Interviewer: The target is a bacterial glycosyltransferase, with this sequence: VDHPWLANPQGNVLVAAGRLAPWKGFADLIRAVRLLVDGGRDVRLLILGDGPLRAELEAQISVLDLGGNVQLVGYVANPLKYFSRAKVFVLSSFVEGLPNVLVEAMMCGCTPVSTNCPTGPVEVLEGGRFGYLVPVQDSGAMADAIGKALDSPTPKAMLDLAVQPFEETTVINRHFEVLGITGEGGA

The starting design is a 91-residue minibinder: MSRERKLRLAKRILRKVLKSILKAPPSEQGERVLQALQVALIIYELKFGYYGGDGYSDDDQKEAEKAIAKALEAYQNGDPKKAVKELKKFL

Computed backbone of the complex, before any changes:
């Protein structure tokens, strides 16, 4: 991929991906970028995906004067080409089904910053061992964690260790086990 | 496990979780709504992919997205009955 913001390998490029929909929390992430810029960091966020909130998110970017720092890239057939060039992957969701995109970004070398939304992210990151966890809907904590991730990236060897258990079939089985619903009616 | 089998399992789990929500004490109902939301998202992603395709949504996908959004809003507003109504659309 030849996106201009990815041309400088030293750039502080953040990436997020998913449906532009309310449960993905991209509005909280965009506010976190405003806070990072206010704090003096020259960061740029690429959001991969499309969806019903596109117009609302574009309006937010404009109101916050973040046109130089945030871009809604749209649907991308191969998001891994973006992940392999970005420093930090951010998951800002209120709720996730399967944490597939988080695992994919880590496989590509991104340091992960994620909300601690129910199930998935906490397990993948082993409570923060492999990346940074923040409360849902806390743009301040998210900005702080992104700053730490840029300053102290997760080594590639640790990212590789973290993703080993999470092939697609394993992720689905583990997710159902964490929910405690397999079989006899659950807890 | 095939996508079809995963979908059948996820729907079975969703049915069980949904039945449990209004039977639970009010203090636990929110957590169970979140569990149902997670399973509905798994169903959504099995049917439409994580990104929801290449930008175009058909009527089934738009309805599923509205249901998830309304269920999340109901969760945030402490309205488990509305959340159950919306998430039953995934069965």
């Amino acid at each position: 991929v030849d996106h201009p913001w990815l041309a400088n390998p030293q750039g502080n490029v953040l990436v997020a991906a998913g449906r532009l929909a309310p449960w993905k929390g991209f509005a909280d992430l965009i506010r976190a970028v405003r806070l990072l810029v206010d704090g003096g960091r020259d960061v740029r966020l690429l959001i991969l995906g499309d969806g019903p909130l596109r117009a609302e998110l574009e309006a937010q970017i404009s109101v916050l004067d973040l046109g130089g720092n945030v871009q809604l890239v749209g649907y991308v057939a191969n998001p891994l080409k973006y992940f392999s060039r970005a420093k930090v992957f951010v998951l800002s969701s209120f709720v996730e089904g399967l944490p597939n995109v988080l695992v994919e970004a880590m496989m590509c070398g991104c340091t992960p910053v994620s909300t601690n939304c129910p199930t998935g992210p906490v397990e993948v990151l082993e409570g923060g061992r492999f990346g940074y966890l923040v409360p849902v809907q806390d743009s301040g904590a998210m900005a702080d964690a992104i700053g730490k991730a840029l300053d102290s990236p997760t080594p590639k060897a640790m990212l590789d260790l973290a993703v080993q258990p999470f092939e697609e079939t394993t992720v689905i089985n583990r997710h159902f086990e964490v929910l405690g619903i397999t079989g006899e009616g659950g807890a | 496990m095939s996508r079809e089998r995963k979908l059948r399992l996820a729907k079975r789990i969703l049915r069980k979780v949904l039945k449990s929500i209004l039977k639970a004490p009010p203090s636990e109902q929110g957590e169970r709504v979140l569990q149902a939301l997670q399973v509905a998202l798994i169903i959504y992603e099995l049917k439409f992919g994580y990104y929801g395709g290449d930008g175009y949504s058909d009527d089934d996908q738009k309805e599923a997205e509205k249901a998830i959004a309304k269920a999340l809003e109901a969760y945030q507003n402490g309205d488990p009955k509305k959340a159950v109504k919306e998430l039953k659309k995934f069965l």

Where does it sit?

Designer: Its first helix lies against target I172, F176 and I181. Its second crosses the target loop around V95 and E96, the following loop reaches target G18 and Y75, and its third helix covers target R19, P22 and W23. These structures and outcomes are model predictions, so experiments might show something different. Each step is compared with the reference, the best design so far.

Interviewer: What happens with K16→N, V39→I, L41→M and Y50→S in the binder?

Designer: Computed binding drops sharply. Y50 rests against target G18 and V101 and hydrogen-bonds to K24 and E96, whereas the short serine only grazes the surface. Binder M41 keeps the leucine's partners, I39 settles against target I181, and position 16 makes no lasting contact either way. Losing the tyrosine is the likeliest cause, though it isn't isolated.

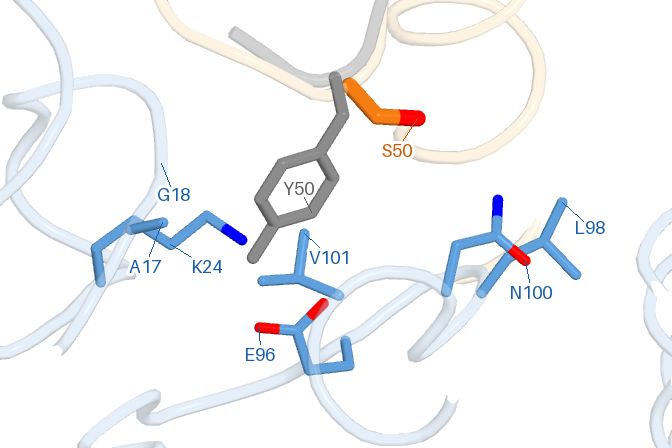
Y50→S near target G18, K24, E96 and V101, with the old side chain gray, the new one orange and target residues blue. In every panel, a dashed line is a polar contact in that particular model; the text goes by what most predictions agree on, which may be fewer bonds.

Interviewer: And D54→F?

Designer: Computed binding is essentially unchanged, so the reference stays. The loop aspartate lies against target Y75, while phenylalanine finds no stable partner. That contact seems to matter little.

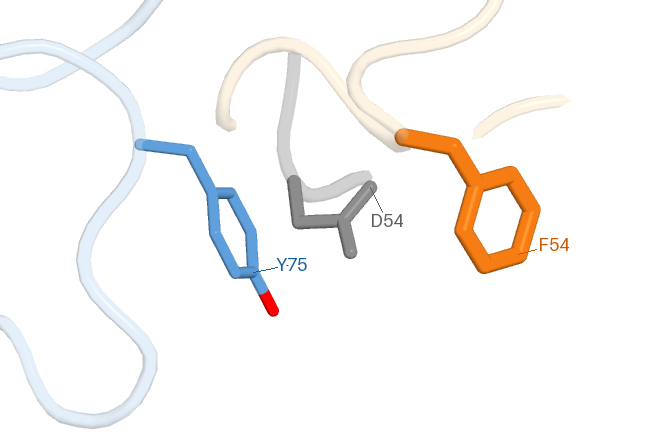
D54→F beside target Y75.

Interviewer: How about L37→F with Y44→R?

Designer: The pair is inferior by the score. Both original residues in the second helix hardly reach the target. Now F37 meets target V95 and R44 meets W23, but binder Q38 loses target V95 and binder I42 loses H175. Those same losses accompany the neutral D54→F, so the contacts don't explain the decline.

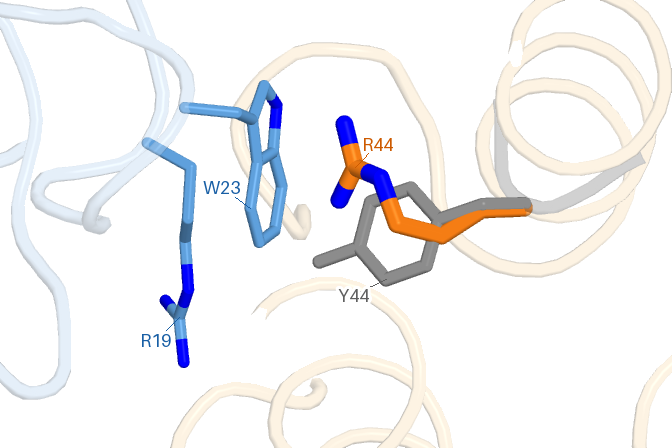
Y44→R with target R19 and W23.

Interviewer: What does Q38→N do?

Designer: Computed binding goes up, and this becomes the reference. Glutamine, in the second helix, leans on target V95 and P118 and hydrogen-bonds to the P118 backbone and T119. Asparagine keeps the T119 bond and instead bonds to H175 and the backbone of E96 and G97. Being one carbon shorter apparently places its amide where the target loop offers polar partners.

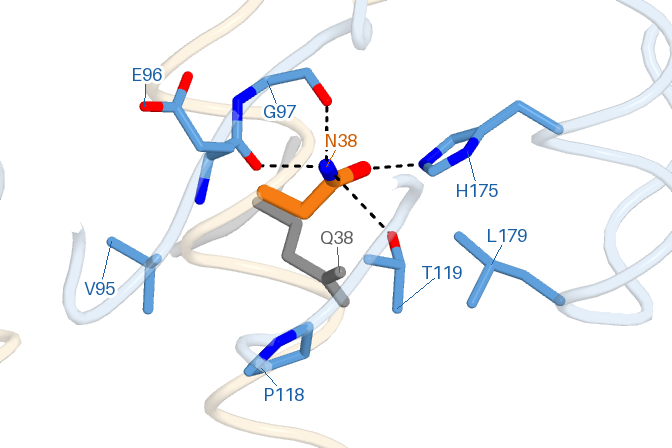
Q38→N among target E96, G97, P118, T119 and H175.

Interviewer: What about N38→D, Y44→Q, E45→D and Q61→L together?

Designer: That is far inferior by the score, and no reliable binding arrangement emerges, so there are no new contacts to inspect. Aspartate at 38 lacks the amide's hydrogen-bond donor and could bring negative charge near target E96, which binder E45 already approaches. That is a plausible problem, but the other mutations may share the blame.

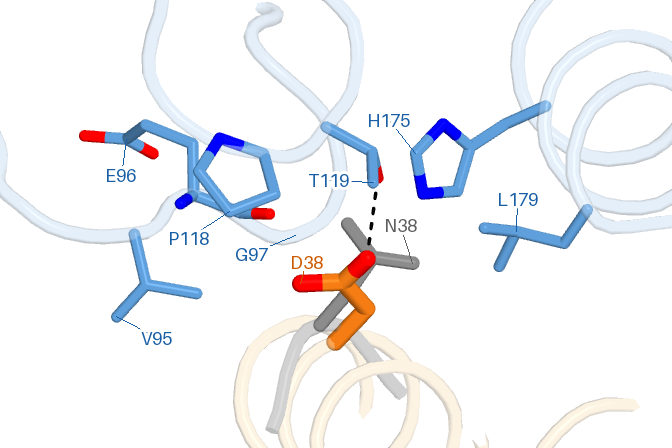
N38→D with target E96, G97, T119 and H175.

Interviewer: Where do D54→S and E65→D take us?

Designer: They raise computed binding, and both are carried forward. S54 still lies against target Y75. In the third helix, D65 preserves the salt bridge to target R19 but rests on P52 instead of W23. Binder Y44 now hydrogen-bonds to that arginine, and binder Q61 nestles against it. The shorter acid may help gather the binder around R19, although neither mutation can be credited alone.

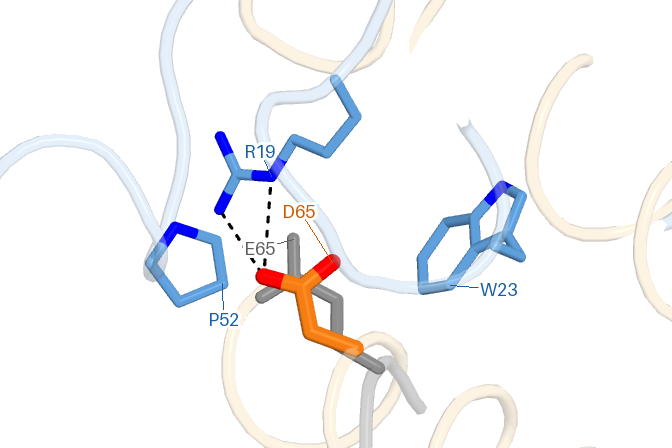
E65→D with target R19, W23 and P52.

Interviewer: And A10→N?

Designer: The score shows no real difference, and alanine stays. It only brushes target F176 from the first helix, and asparagine makes no persistent contact, so little seems to be at stake.

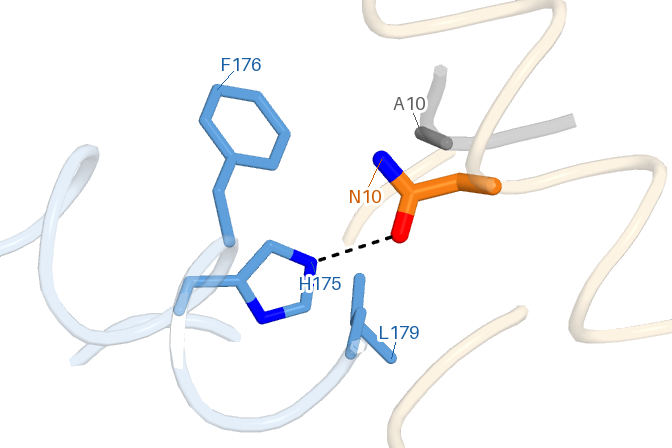
A10→N near target H175, F176 and L179.

Interviewer: What comes of L34→I, L41→F, Y50→W and D65→S?

Designer: Computed binding falls steeply, with no trustworthy placement of the binder. In the reference, L34 touches target P118, L41 fits against W23, V95 and E96, and Y50 touches N100. Larger rings at 41 and 50 might crowd the site, and serine at 65 cannot form the salt bridge to target R19. These effects can't be separated.

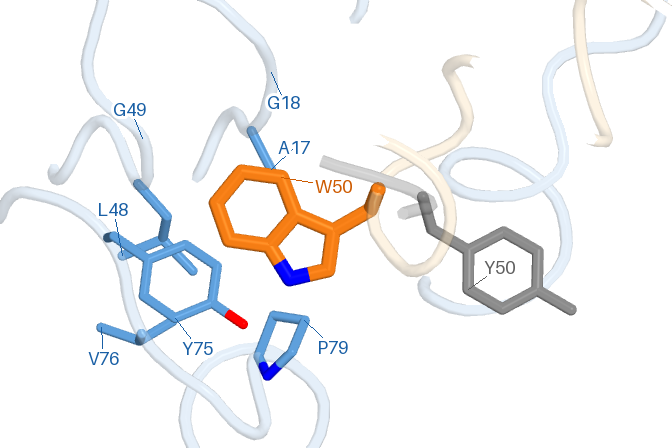
Y50→W with target A17, G18, Y75 and P79.

Interviewer: What about Y51→Q, Y56→E, S57→P and D58→S in the loop?

Designer: This set is superior by the score and becomes the reference. Y51 had covered target A17, G18, P79 and V101, hydrogen-bonding to E104 and the R19 backbone. Q51 lies instead along target L48, G49 and Y75, with hydrogen bonds to the backbone of G49 and V76. Meanwhile binder Y50 takes over target A17 and E104, so the two neighbors appear to divide the surface between them. The other mutations make little or no contact, but they could shape the loop, particularly the proline, so the credit belongs to the group.

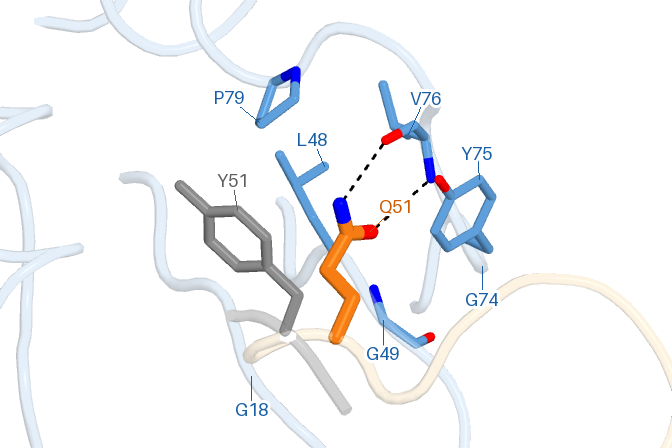
Y51→Q with target L48, G49, Y75 and V76.

Interviewer: How does K6→M fare alongside A10→N?

Designer: Computed binding holds about level, and neither is kept. K6, in the first helix, forms a salt bridge with target E168 and lies against I172. Methionine retains only the I172 contact, and N10 again has no lasting partner.

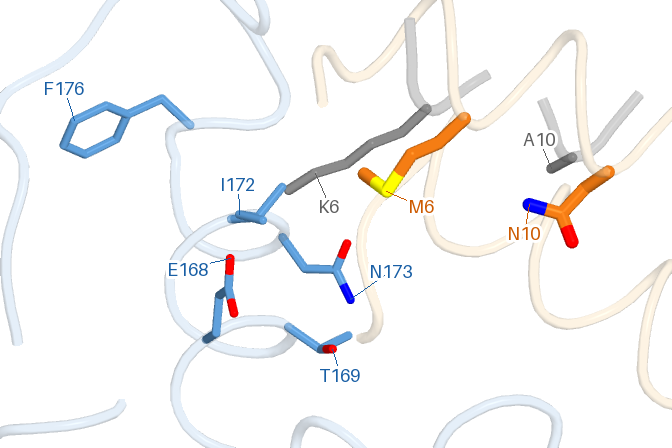
K6→M and A10→N near target E168, I172 and F176.

Interviewer: And K66→E?

Designer: It makes no appreciable difference to the score, so lysine stays. Neither side chain engages the target from this third-helix position, which probably explains why reversing the charge is tolerated.

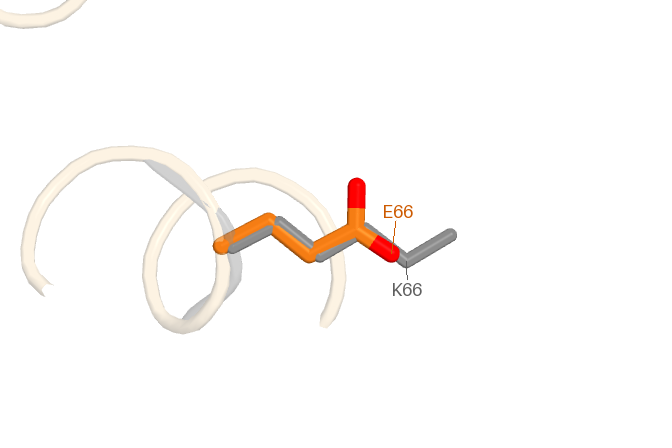
K66→E, with no target residue close enough to draw.

Interviewer: What does D65→M give?

Designer: A large fall in computed binding. Methionine touches target R19, W23 and P52, but it cannot replace the aspartate's salt bridge. Binder Q61 also loses target R19, and binder N38 loses its hydrogen bond to H175. Since this is a lone mutation, it suggests that position 65 needs an acid, and that hydrophobic packing is a poor substitute.

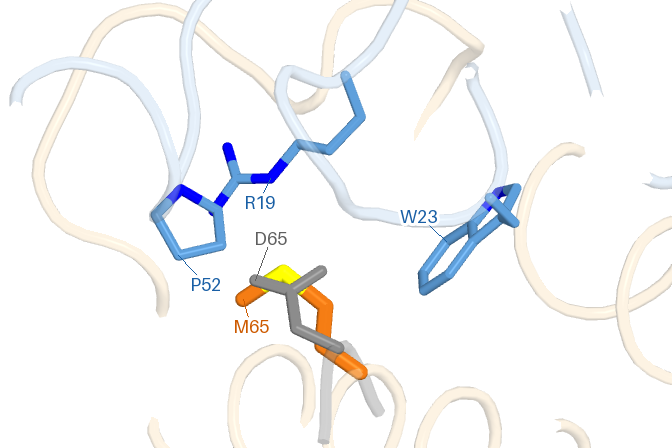
D65→M against target R19, W23 and P52.

Interviewer: How about E63→M with F90→I?

Designer: Computed binding stays about the same, as does the reference. These positions, in the third and fourth helices, have no sustained target contact before or after.

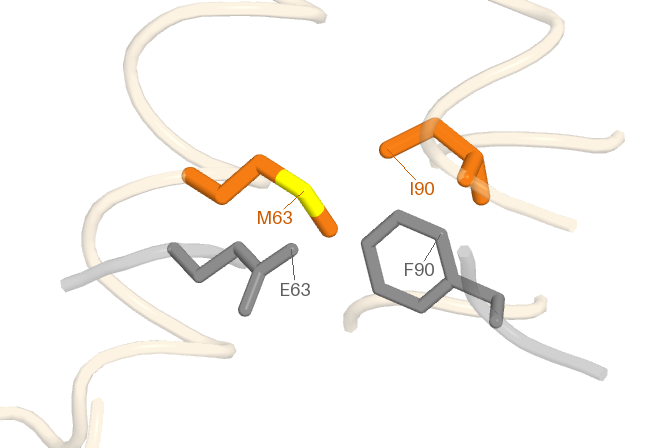
E63→M and F90→I, with no target residue near enough to show.

Interviewer: And K6→M on its own?

Designer: It is comparable by the score and isn't adopted. Again the contact with target I172 survives while the salt bridge to E168 disappears. Unlike the bridge at binder position 65, this one looks dispensable.

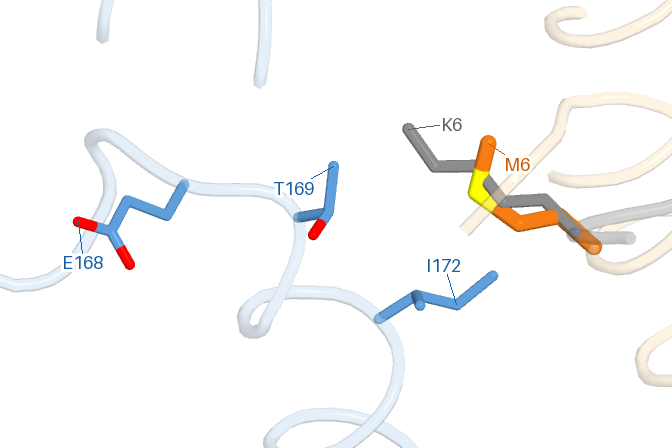
K6→M beside target E168, T169 and I172.

Interviewer: What happens with L34→R, Y50→F, Q51→E and Q61→K?

Designer: Computed binding goes down markedly. R34 still touches target P118. F50 keeps target A17 and V101 but lacks the hydroxyl that bonds to E104, and the backbone bond to R19 goes too. E51 gives up the bonds to target G49 and V76 and touches G18 instead. K61 puts positive charge beside target R19, and binder Y44 loses its bond to that arginine. Any of these losses, or the repulsion, could contribute.

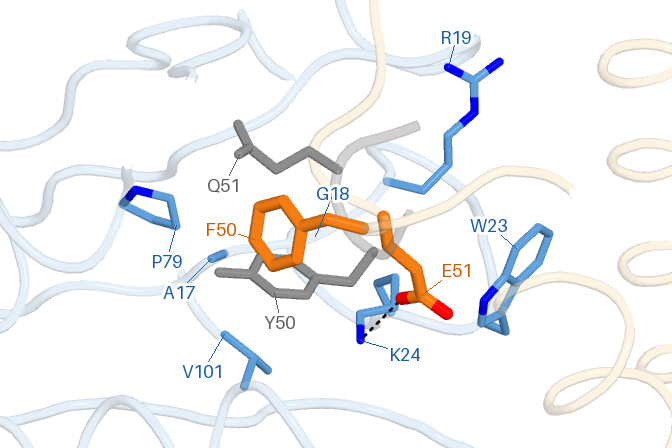
Q51→E and Y50→F near target A17, G18, R19 and V101.

Interviewer: Which design is best overall?

Designer: The one combining Q38→N, D54→S, E65→D, Y51→Q, Y56→E, S57→P and D58→S. Its computed binding is far above the start's, and its interface is predicted with confidence. Here is its sequence: MSRERKLRLAKRILRKVLKSILKAPPSEQGERVLQALNVALIIYELKFGYQGGSGEPSDDQKEADKAIAKALEAYQNGDPKKAVKELKKFL

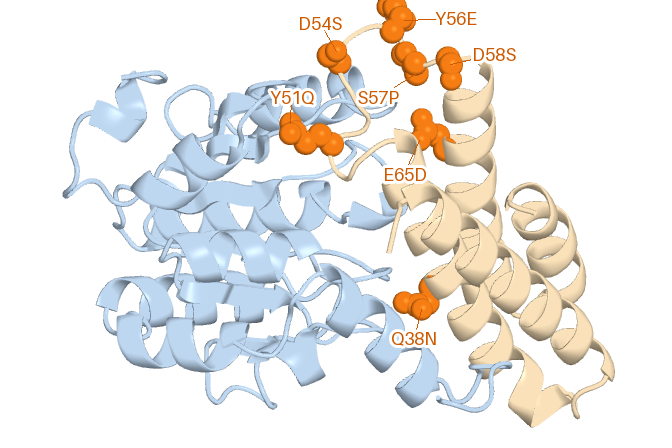
The final complex, with the target pale blue, the binder pale orange and side chains that differ from the start as orange spheres.

Interviewer: So what does this target want from a binder?

Designer: The predictions favor well-placed polar groups amid hydrophobic packing. The clearest preferences are a short amide at binder position 38, facing target E96, G97 and H175, and an acid at 65, paired with target R19. With less certainty, they favor tyrosine at 50 for target E104, glutamine at 51 for the backbone of target G49 and V76, and Y44 and Q61 around target R19.

The packing comes from binder L9, I13, V17 and I42 around target F176 and I181, and from binder L41, I68 and L72 around target W23, though none is tested singly. Binder positions 6, 10, 54, 63, 66 and 90 tolerate the changes tried.

The predictions argue most directly against removing the acid at 65. The combined mutations also suggest avoiding acids at 38 and 51, positive charge beside target R19, and replacements for the binder's Y50.